Q: The target is a DUF2314 domain-containing protein from Gammaproteobacteria.

Target sequence: MSFIKKILGKTSASNDMNIFDGEEFGMKKAIKKAQQGYASFEKEMKVESRRIVPGFTECFLKYAFKVEVSGLDYEHMFISDLYHDGVKMIGTLASEPQYAKNFKEGDEIEIDPKFVSDWLYILNDEVCGGFTFRYMWSKFTTKEKLVYIKFPPFSYLKLTT

Starting minibinder sequence: MLASIAKNMNKEELIKFSAKLAKEYDEALEELKKSDDYSKEAEKRLNRKYSRMMIFLFWGYIQ

Predicted complex (target, then binder):
């Protein structure tokens, strides 16, 4: 087996490893920013939950569920239909877990900030939060970004960010 | 569902699939605007649907 072909042949084996893994340094920083900003997000959710007419066009949260699977500590799942009841953030598990077998799609989830890996809302055509989403976006070339820039939610982002 | 599919993609596959979604959105929007049922509300629902698909696809790609 050619050493050069082994390196270039990384397409199938190495491409199974997602470059945007949560343990990657830049991604870790993005998750940290999401956690540091959670108090601000929670404050905006209190405001949103009191609105008669919704201000947010989208609101999602990525949440780490502890699992008991060899080699995997957490399953990250989307939480939708978020609201604040005055005490806690609450949302709905948006998909069926693969490993977190104690949970089902549609379950009501009380949010513990320690397990939030990202959050995002869109208000007045601006993306707020989405720190892992923004990090991923920053790794795309300008040519790649031009494919998406007229398409929501990317249309609310900047080419230079 | 879409997030689960995205977990198994490399960057090239993600770009290809998401570009297909963007094209389908453009076509669906043009079809909506040509229909007698066109409305701002229908357009908002279409935009929301495809925006959610893109968010789930890209965030699902981020593991």
């Amino acid at each position: 087996m050619s050493f050069i072909k082994k390196i270039l042949g990384k397409t199938s084996a190495s491409n199974d490893m997602n470059i945007f893994d949560g343990e990657e340094f830049g991604m870790k920083k993005a998750i940290k920013k999401a956690q540091q900003g959670y108090a601000s997000f929670e404050k905006e959710m209190k405001v949103e939950s009191r609105r008669i007419v919704p201000g947010f066009t989208e609101c999602f949260l990525k949440y780490a569920f502890k699992v008991e699977v060899s080699g995997l500590d957490y399953e990250h799942m989307f939480i939708s239909d978020l609201y604040h009841d005055g005490v806690k953030m609450i949302g709905t598990l948006a998909s069926e877990p693969q490993y977190a077998k104690n949970f089902k799609e549609g379950d009501e989830i009380e949010i513990d900030p320690k397990f939030v890996s990202d959050w995002l809302y869109i208000l007045n055509d601006e993306v707020c939060g989405g720190f892992t989403f923004r990090y991923m976006w920053s790794k795309f070339t300008t040519k790649e970004k031009l494919v998406y820039i007229k398409f929501p939610p990317f249309s609310y982002l900047k080419l230079t960010t | 569902m879409l997030a689960s599919i995205a977990k198994n993609m490399n960057k090239e596959e993600l770009i290809k699939f998401s570009a297909k979604l963007a094209k389908e959105y453009d076509e669906a929007l043009e079809e909506l605007k040509k229909s007698d049922d066109y409305s701002k509300e229908a357009e908002k629902r279409l935009n929301r649907k495809y925006s959610r698909m893109m968010i789930f696809l890209f965030w699902g790609y981020i593991q």

A: Every structure and binding outcome here is a computational prediction rather than a measurement.

Q: Is the K11M+D26S+F58P mutant going to bind the target worse?

A: Yes, it is predicted to bind worse, so the starting design stays. Binder K11 originally forms a salt bridge with target E144, and binder F58 sits among target F133, M136, F140, Y148 and F154. The mutant cannot be placed reliably. Proline removes that ring and may disrupt helix 3, though its effect is not isolated.

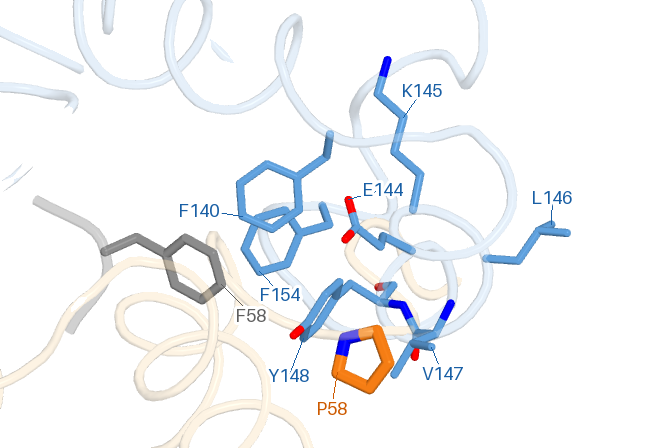
F58P is overlaid on the earlier pose near target F140, Y148 and F154, with the old side chain gray, the new one orange and target residues blue. Throughout, dashed lines are the polar contacts of just the one model drawn; the discussion ignores those that don't recur across predictions.

Q: True or false: I15V+Y50V makes the design a weaker binder.

A: False, predicted binding becomes far stronger, making this the best design so far. On helix 2, V15 keeps target E144 and adds F140, losing a backbone hydrogen bond to Y148. On helix 3, V50 rests against target F151, where tyrosine only grazed P152. The binder shifts, bringing its F58 against target W137. The smaller side chains may let it seat better, but neither earns the credit alone.

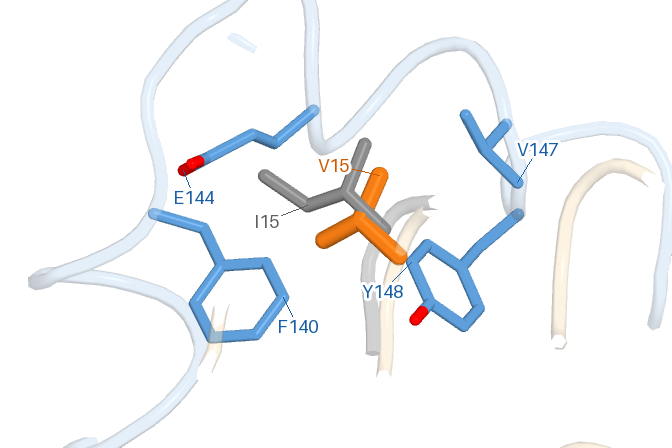
I15V is shown with target F140, E144, V147 and Y148.

Q: Evaluate K7V+D26E+F58L: better binder, worse binder, or equivalent?

A: A far worse binder, by prediction. Binder E26 preserves a salt bridge to target K150, but V7 loses a hydrogen bond to the target's H76 backbone. Binder L58 no longer reaches target W137 or Y148, and the pose moves. Leucine is hydrophobic but may be too small for this aromatic pocket.

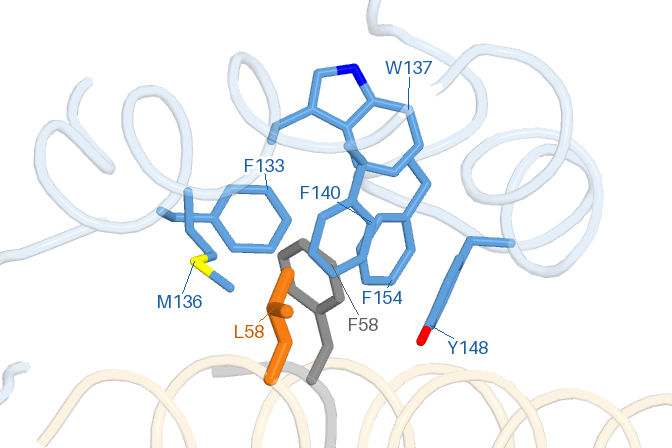
F58L is shown among target F133, W137, F140 and Y148.

Q: Is binding worse or better with L14M+Y25D+I55L?

A: Neither; predicted binding is about unchanged, so the substitutions are not kept. On helix 2, M14 meets target F140 and D25 retains target F151. On helix 3, L55 adds target F133 and F154 to F60 and P153. Losses elsewhere, including binder K11's hydrogen bond to target K139, may offset these gains.

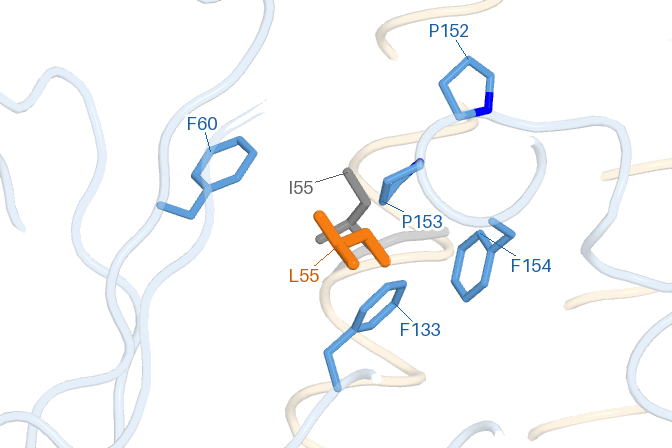
I55L is shown with target F60, F133, P153 and F154.

Q: Is the I55P+F58H mutant going to bind worse?

A: Yes, far worse in the prediction, with no dependable placement. Binder I55 normally lies against target F60 and P153, while binder F58 fills the aromatic pocket. Proline probably distorts helix 3, and the more polar histidine may suit that pocket poorly.

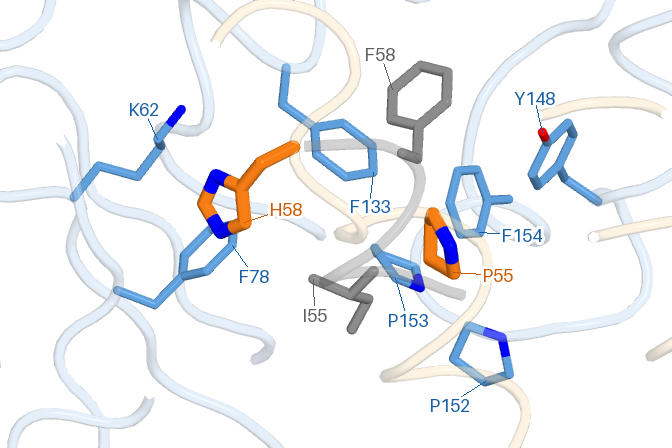
I55P+F58H is overlaid on the earlier pose near target F133, Y148, P153 and F154.

Q: True or false: L14M+A22Q+Y25W weakens binding.

A: True, it is predicted to weaken. All three sit on helix 2. M14 reaches target F140 and Q22 keeps target F151, but W25 loses tyrosine's contact with F151. Since L14M also appears in a neutral mutant, the bulkier residues at 22 and 25 are the likelier causes.

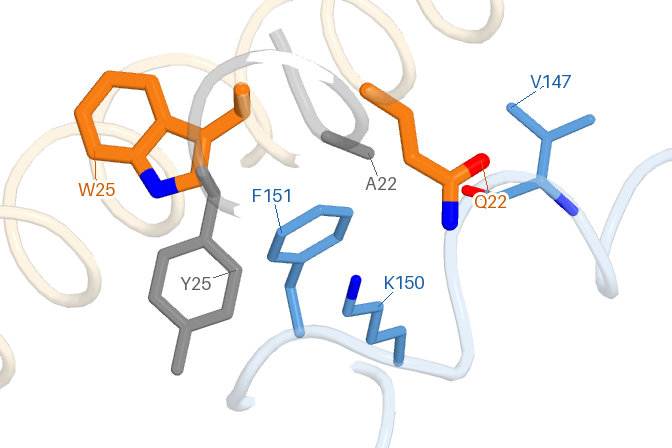
A22Q+Y25W is shown beside target V147, K150 and F151.

Q: Evaluate K11H+D26P+F58T: better, worse, or equivalent?

A: Worse, as modelled. Binder H11 trades the salt bridge with target E144 for a hydrogen bond, and binder P26 loses the bridge to target K150. Binder T58 lets go of target F133, W137 and F154, and the pose shifts. Lost charge pairs, a proline in helix 2 and an underfilled pocket could all contribute.

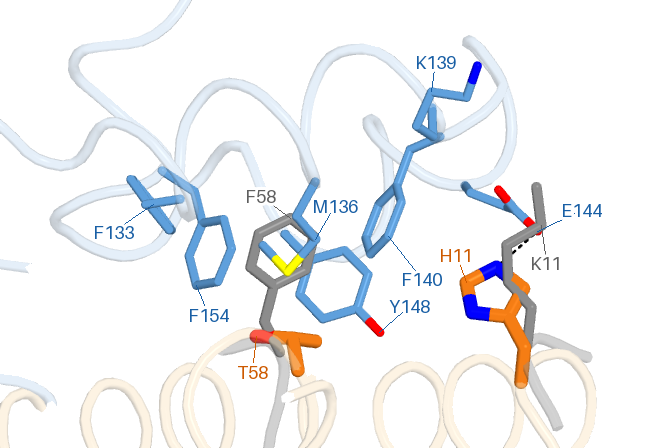
K11H+F58T is shown with target M136, F140, E144 and Y148.

Q: Is binding worse or better with V15I+I62V?

A: Neither; computed binding holds steady. Binder I15 touches target F140 and E144 as valine does, and binder V62 keeps target M27, T132 and M136. Both sites seem to accept either branched side chain, which suggests that the earlier gain does not depend on valine at 15.

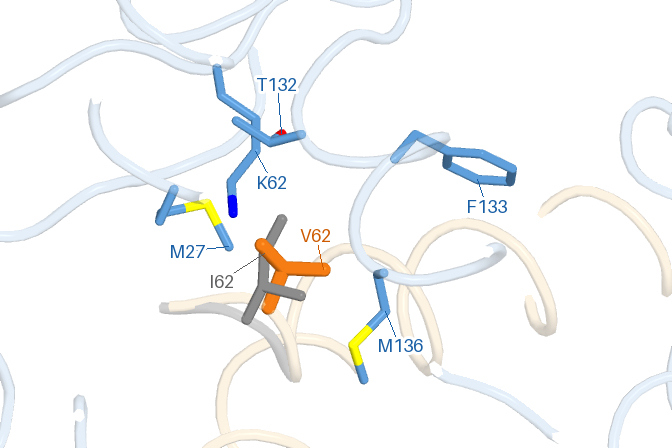
I62V is shown against target M27, T132 and M136.

Q: Is the R48Q+V50A+Q63M mutant going to bind worse?

A: No, it is expected to bind about equally. Binder Q48 replaces a salt bridge to target E58 with a hydrogen bond, and binder A50 still touches target F151. At the binder's tail, M63 adds target S117 to H76. Each position keeps its partner, which may explain the tolerance.

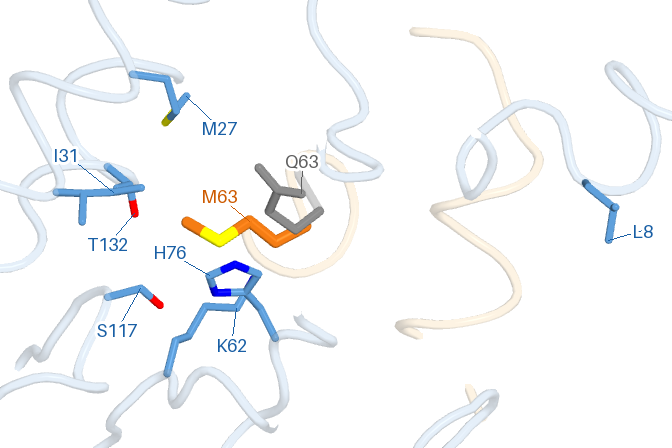
Q63M is shown near target K62, H76 and S117.

Q: True or false: Y25R+F58N+Y61E makes a weaker binder.

A: True, a far weaker one by prediction. Binder R25 brings positive charge near target K150, N58 keeps only target Y148 in the pocket, and E61 loses target M136. The binder shifts, and its W59 loses a hydrogen bond to target D118. Charge repulsion and polar groups facing a greasy surface are both plausible causes.

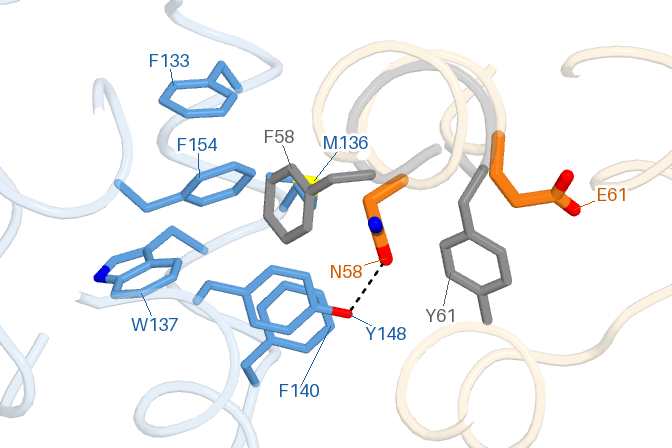
F58N+Y61E is shown with target F133, M136, F140 and Y148.

Q: Evaluate L14T+I62L+Q63D: better, worse, or equivalent?

A: Equivalent in the prediction, although the pose moves. Binder D63 gains a salt bridge to target K62, while binder L62 keeps target M27 and M136 but loses T132. Binder position 14 stays peripheral. The gain and loss may cancel.

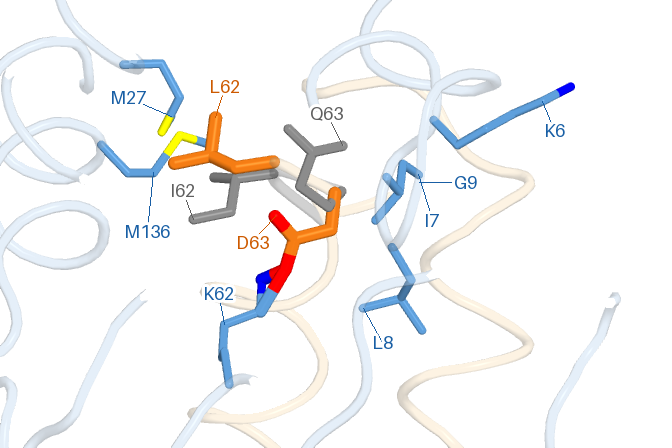
I62L+Q63D is shown with target M27, K62 and M136.

Q: Is binding worse or better with A3V+L14I+R52K?

A: Neither; modelled binding is much the same. On helix 1, V3 adds target S95 to F78, while binder I14 remains marginal. Binder K52 loses arginine's salt bridge to target E58, but a new bridge between binder K7 and target E75 may compensate.

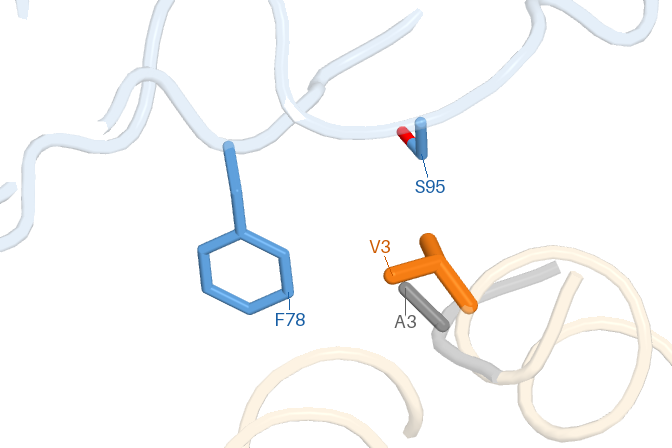
A3V is shown beside target F78 and S95.

Q: Is the M1D+V50F+Y61F mutant going to bind worse?

A: No, it is predicted to bind better and becomes the best design so far. Binder M1 only brushes the target, whereas D1 sits against target S95 and hydrogen-bonds to the E96 backbone. Binder F50 and F61 keep target F151 and M136, respectively. The new polar contact may help, as may phenylalanine's fit to those nonpolar partners, but their effects are not separated.

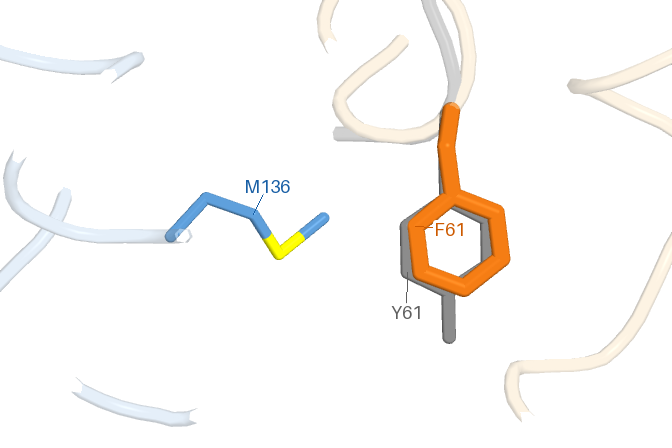
Y61F is shown against target M136.

Q: True or false: S51V+W59I weakens binding.

A: True, predicted binding becomes far weaker. On helix 3, W59 lies among target F60, K62, F78, W119, L120 and F133 and hydrogen-bonds to D118 and T132. Isoleucine retains only F78 and F133. Binder V51 keeps target P152 and adds F151, so losing tryptophan's broad ring and hydrogen bonds is the likelier cause.

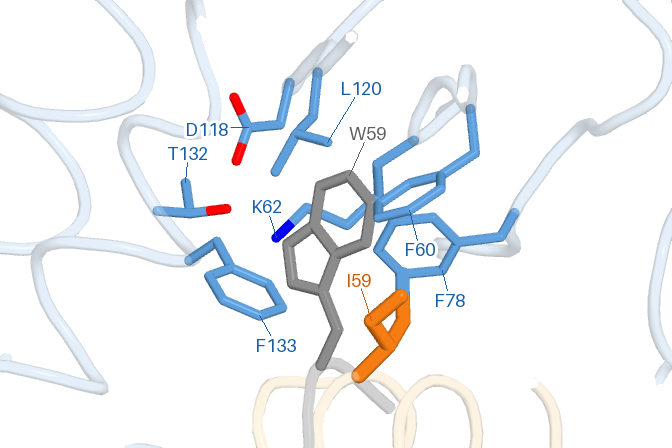
W59I is shown among target F60, F78, D118, T132 and F133.

Q: Evaluate S4Q+I55F: better, worse, or equivalent?

A: Far worse, as computed. The binder adopts a different pose in which neither new residue holds a lasting contact. Binder S4 is marginal to begin with, but I55 lies against target F60 and P153, where a rigid phenyl ring may not fit.

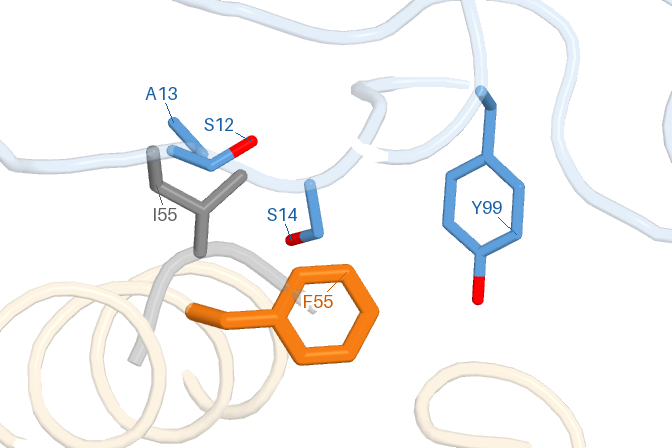
I55F is shown with the old binder overlaid on the new pose, near target S12, A13, S14 and Y99.

Q: Is binding worse or better with S4K+I5L?

A: Neither; the prediction is about unchanged. On helix 1, K4 hydrogen-bonds to the target's E96 backbone and leans on Q98, both of which serine only skims. Binder position 5 stays off the interface. The contacts do not explain why these additions bring no gain.

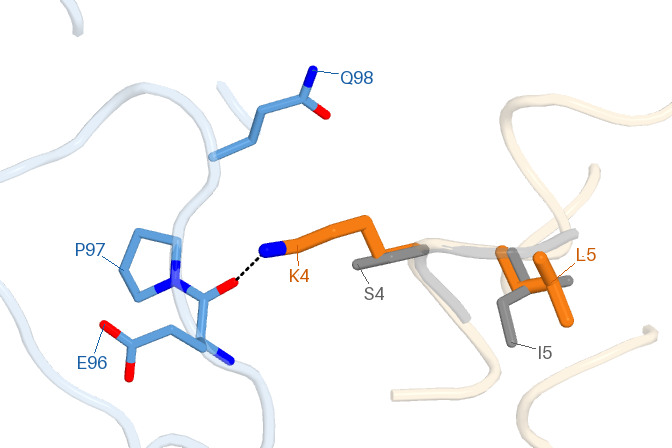
S4K+I5L is shown near target E96, P97 and Q98.

Q: Is the V15I+K20A+N47F mutant going to bind worse?

A: No, about equally, by prediction. Binder I15 adds target F140, and binder position 20 has no regular partner either way. Binder F47 settles on target F151 and P152, but binder F50 loses F151, so one ring may simply replace another.

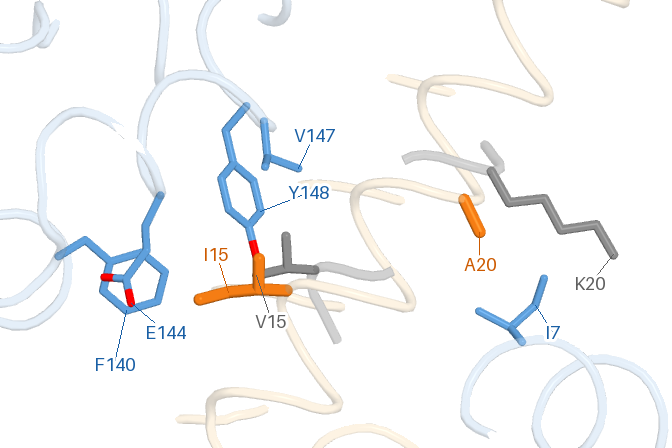
V15I+K20A is shown with target F140, E144, V147 and Y148.

Q: True or false: S51D+F58P+I62L makes a weaker binder.

A: True, it is predicted to be far weaker, and no trustworthy pose emerges. Binder S51 normally touches target P152, an awkward neighbor for a charge, and proline again removes the binder's F58 ring and may break helix 3. I62L appears in a neutral mutant, so it is less suspect.

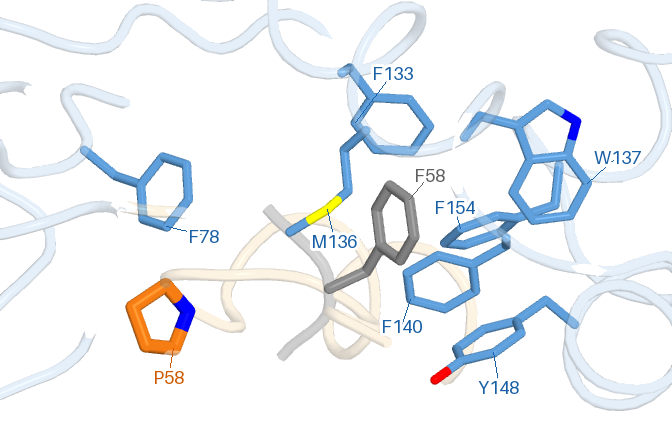
F58P is overlaid on the earlier pose among target F133, M136, W137 and F154.

Q: Evaluate A3M+Q63H: better, worse, or equivalent?

A: Equivalent, as modelled. Binder M3 adds target M77 to F78, while binder H63 loses glutamine's hydrogen bond to the target's H76 backbone. Extra packing at one end may balance a looser tail.

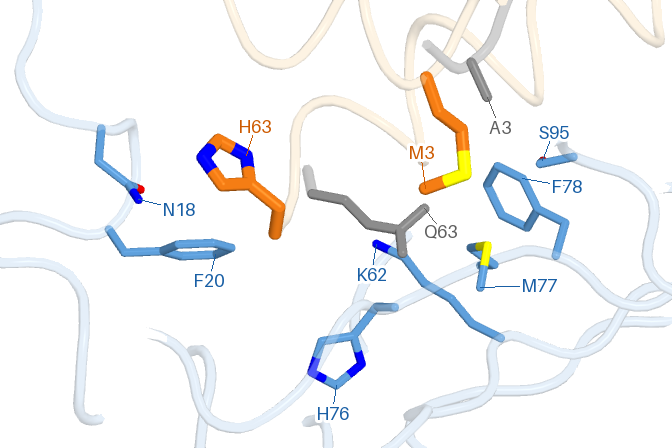
A3M+Q63H is shown with target K62, H76, M77 and F78.

Q: Which design is best overall?

A: The one carrying M1D+I15V+Y50F+Y61F relative to the start. It has a confidently modelled interface and is predicted to bind far better than the starting design.

Its sequence: DLASIAKNMNKEELVKFSAKLAKEYDEALEELKKSDDYSKEAEKRLNRKFSRMMIFLFWGFIQ

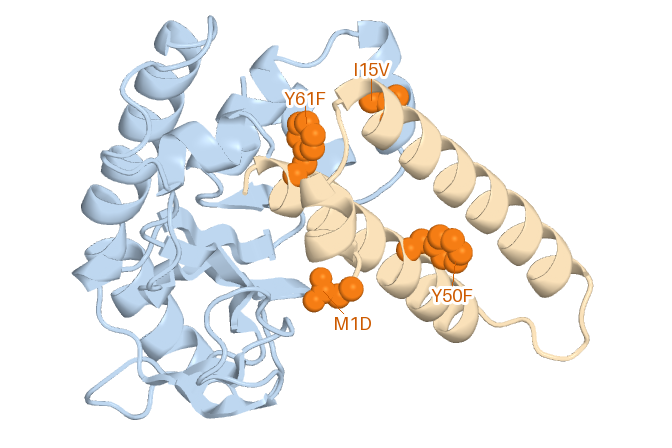
The final complex is shown with the target pale blue, the binder pale orange and the side chains that differ from the start as orange spheres.

Q: What does this target want from a binder?

A: The predictions favor an intact helix 3 with two aromatic anchors: F58 in the pocket around target F133, W137 and Y148, and W59 against target F60 and F78, hydrogen-bonded to D118 and T132. Beside them, they favor aliphatic side chains: isoleucine or leucine at binder 55, and isoleucine, valine or leucine at 62.

Around that core, the favored binder places F50 on target F151, F61 on target M136 and D1 by the target's E96 backbone. Its K11 and D26 pair with target E144 and K150, and its R48 and R52 with target E58, though either arginine appears replaceable. Binder positions 3, 14, 15 and 63 tolerate some variety.

The predictions disfavor mutants that replace either anchor, put proline in the contacting helices, add bulk at binder 55 or at 22 and 25 together, or bring charge to the core's nonpolar surroundings. Because these substitutions come in combinations, each individual preference remains an inference.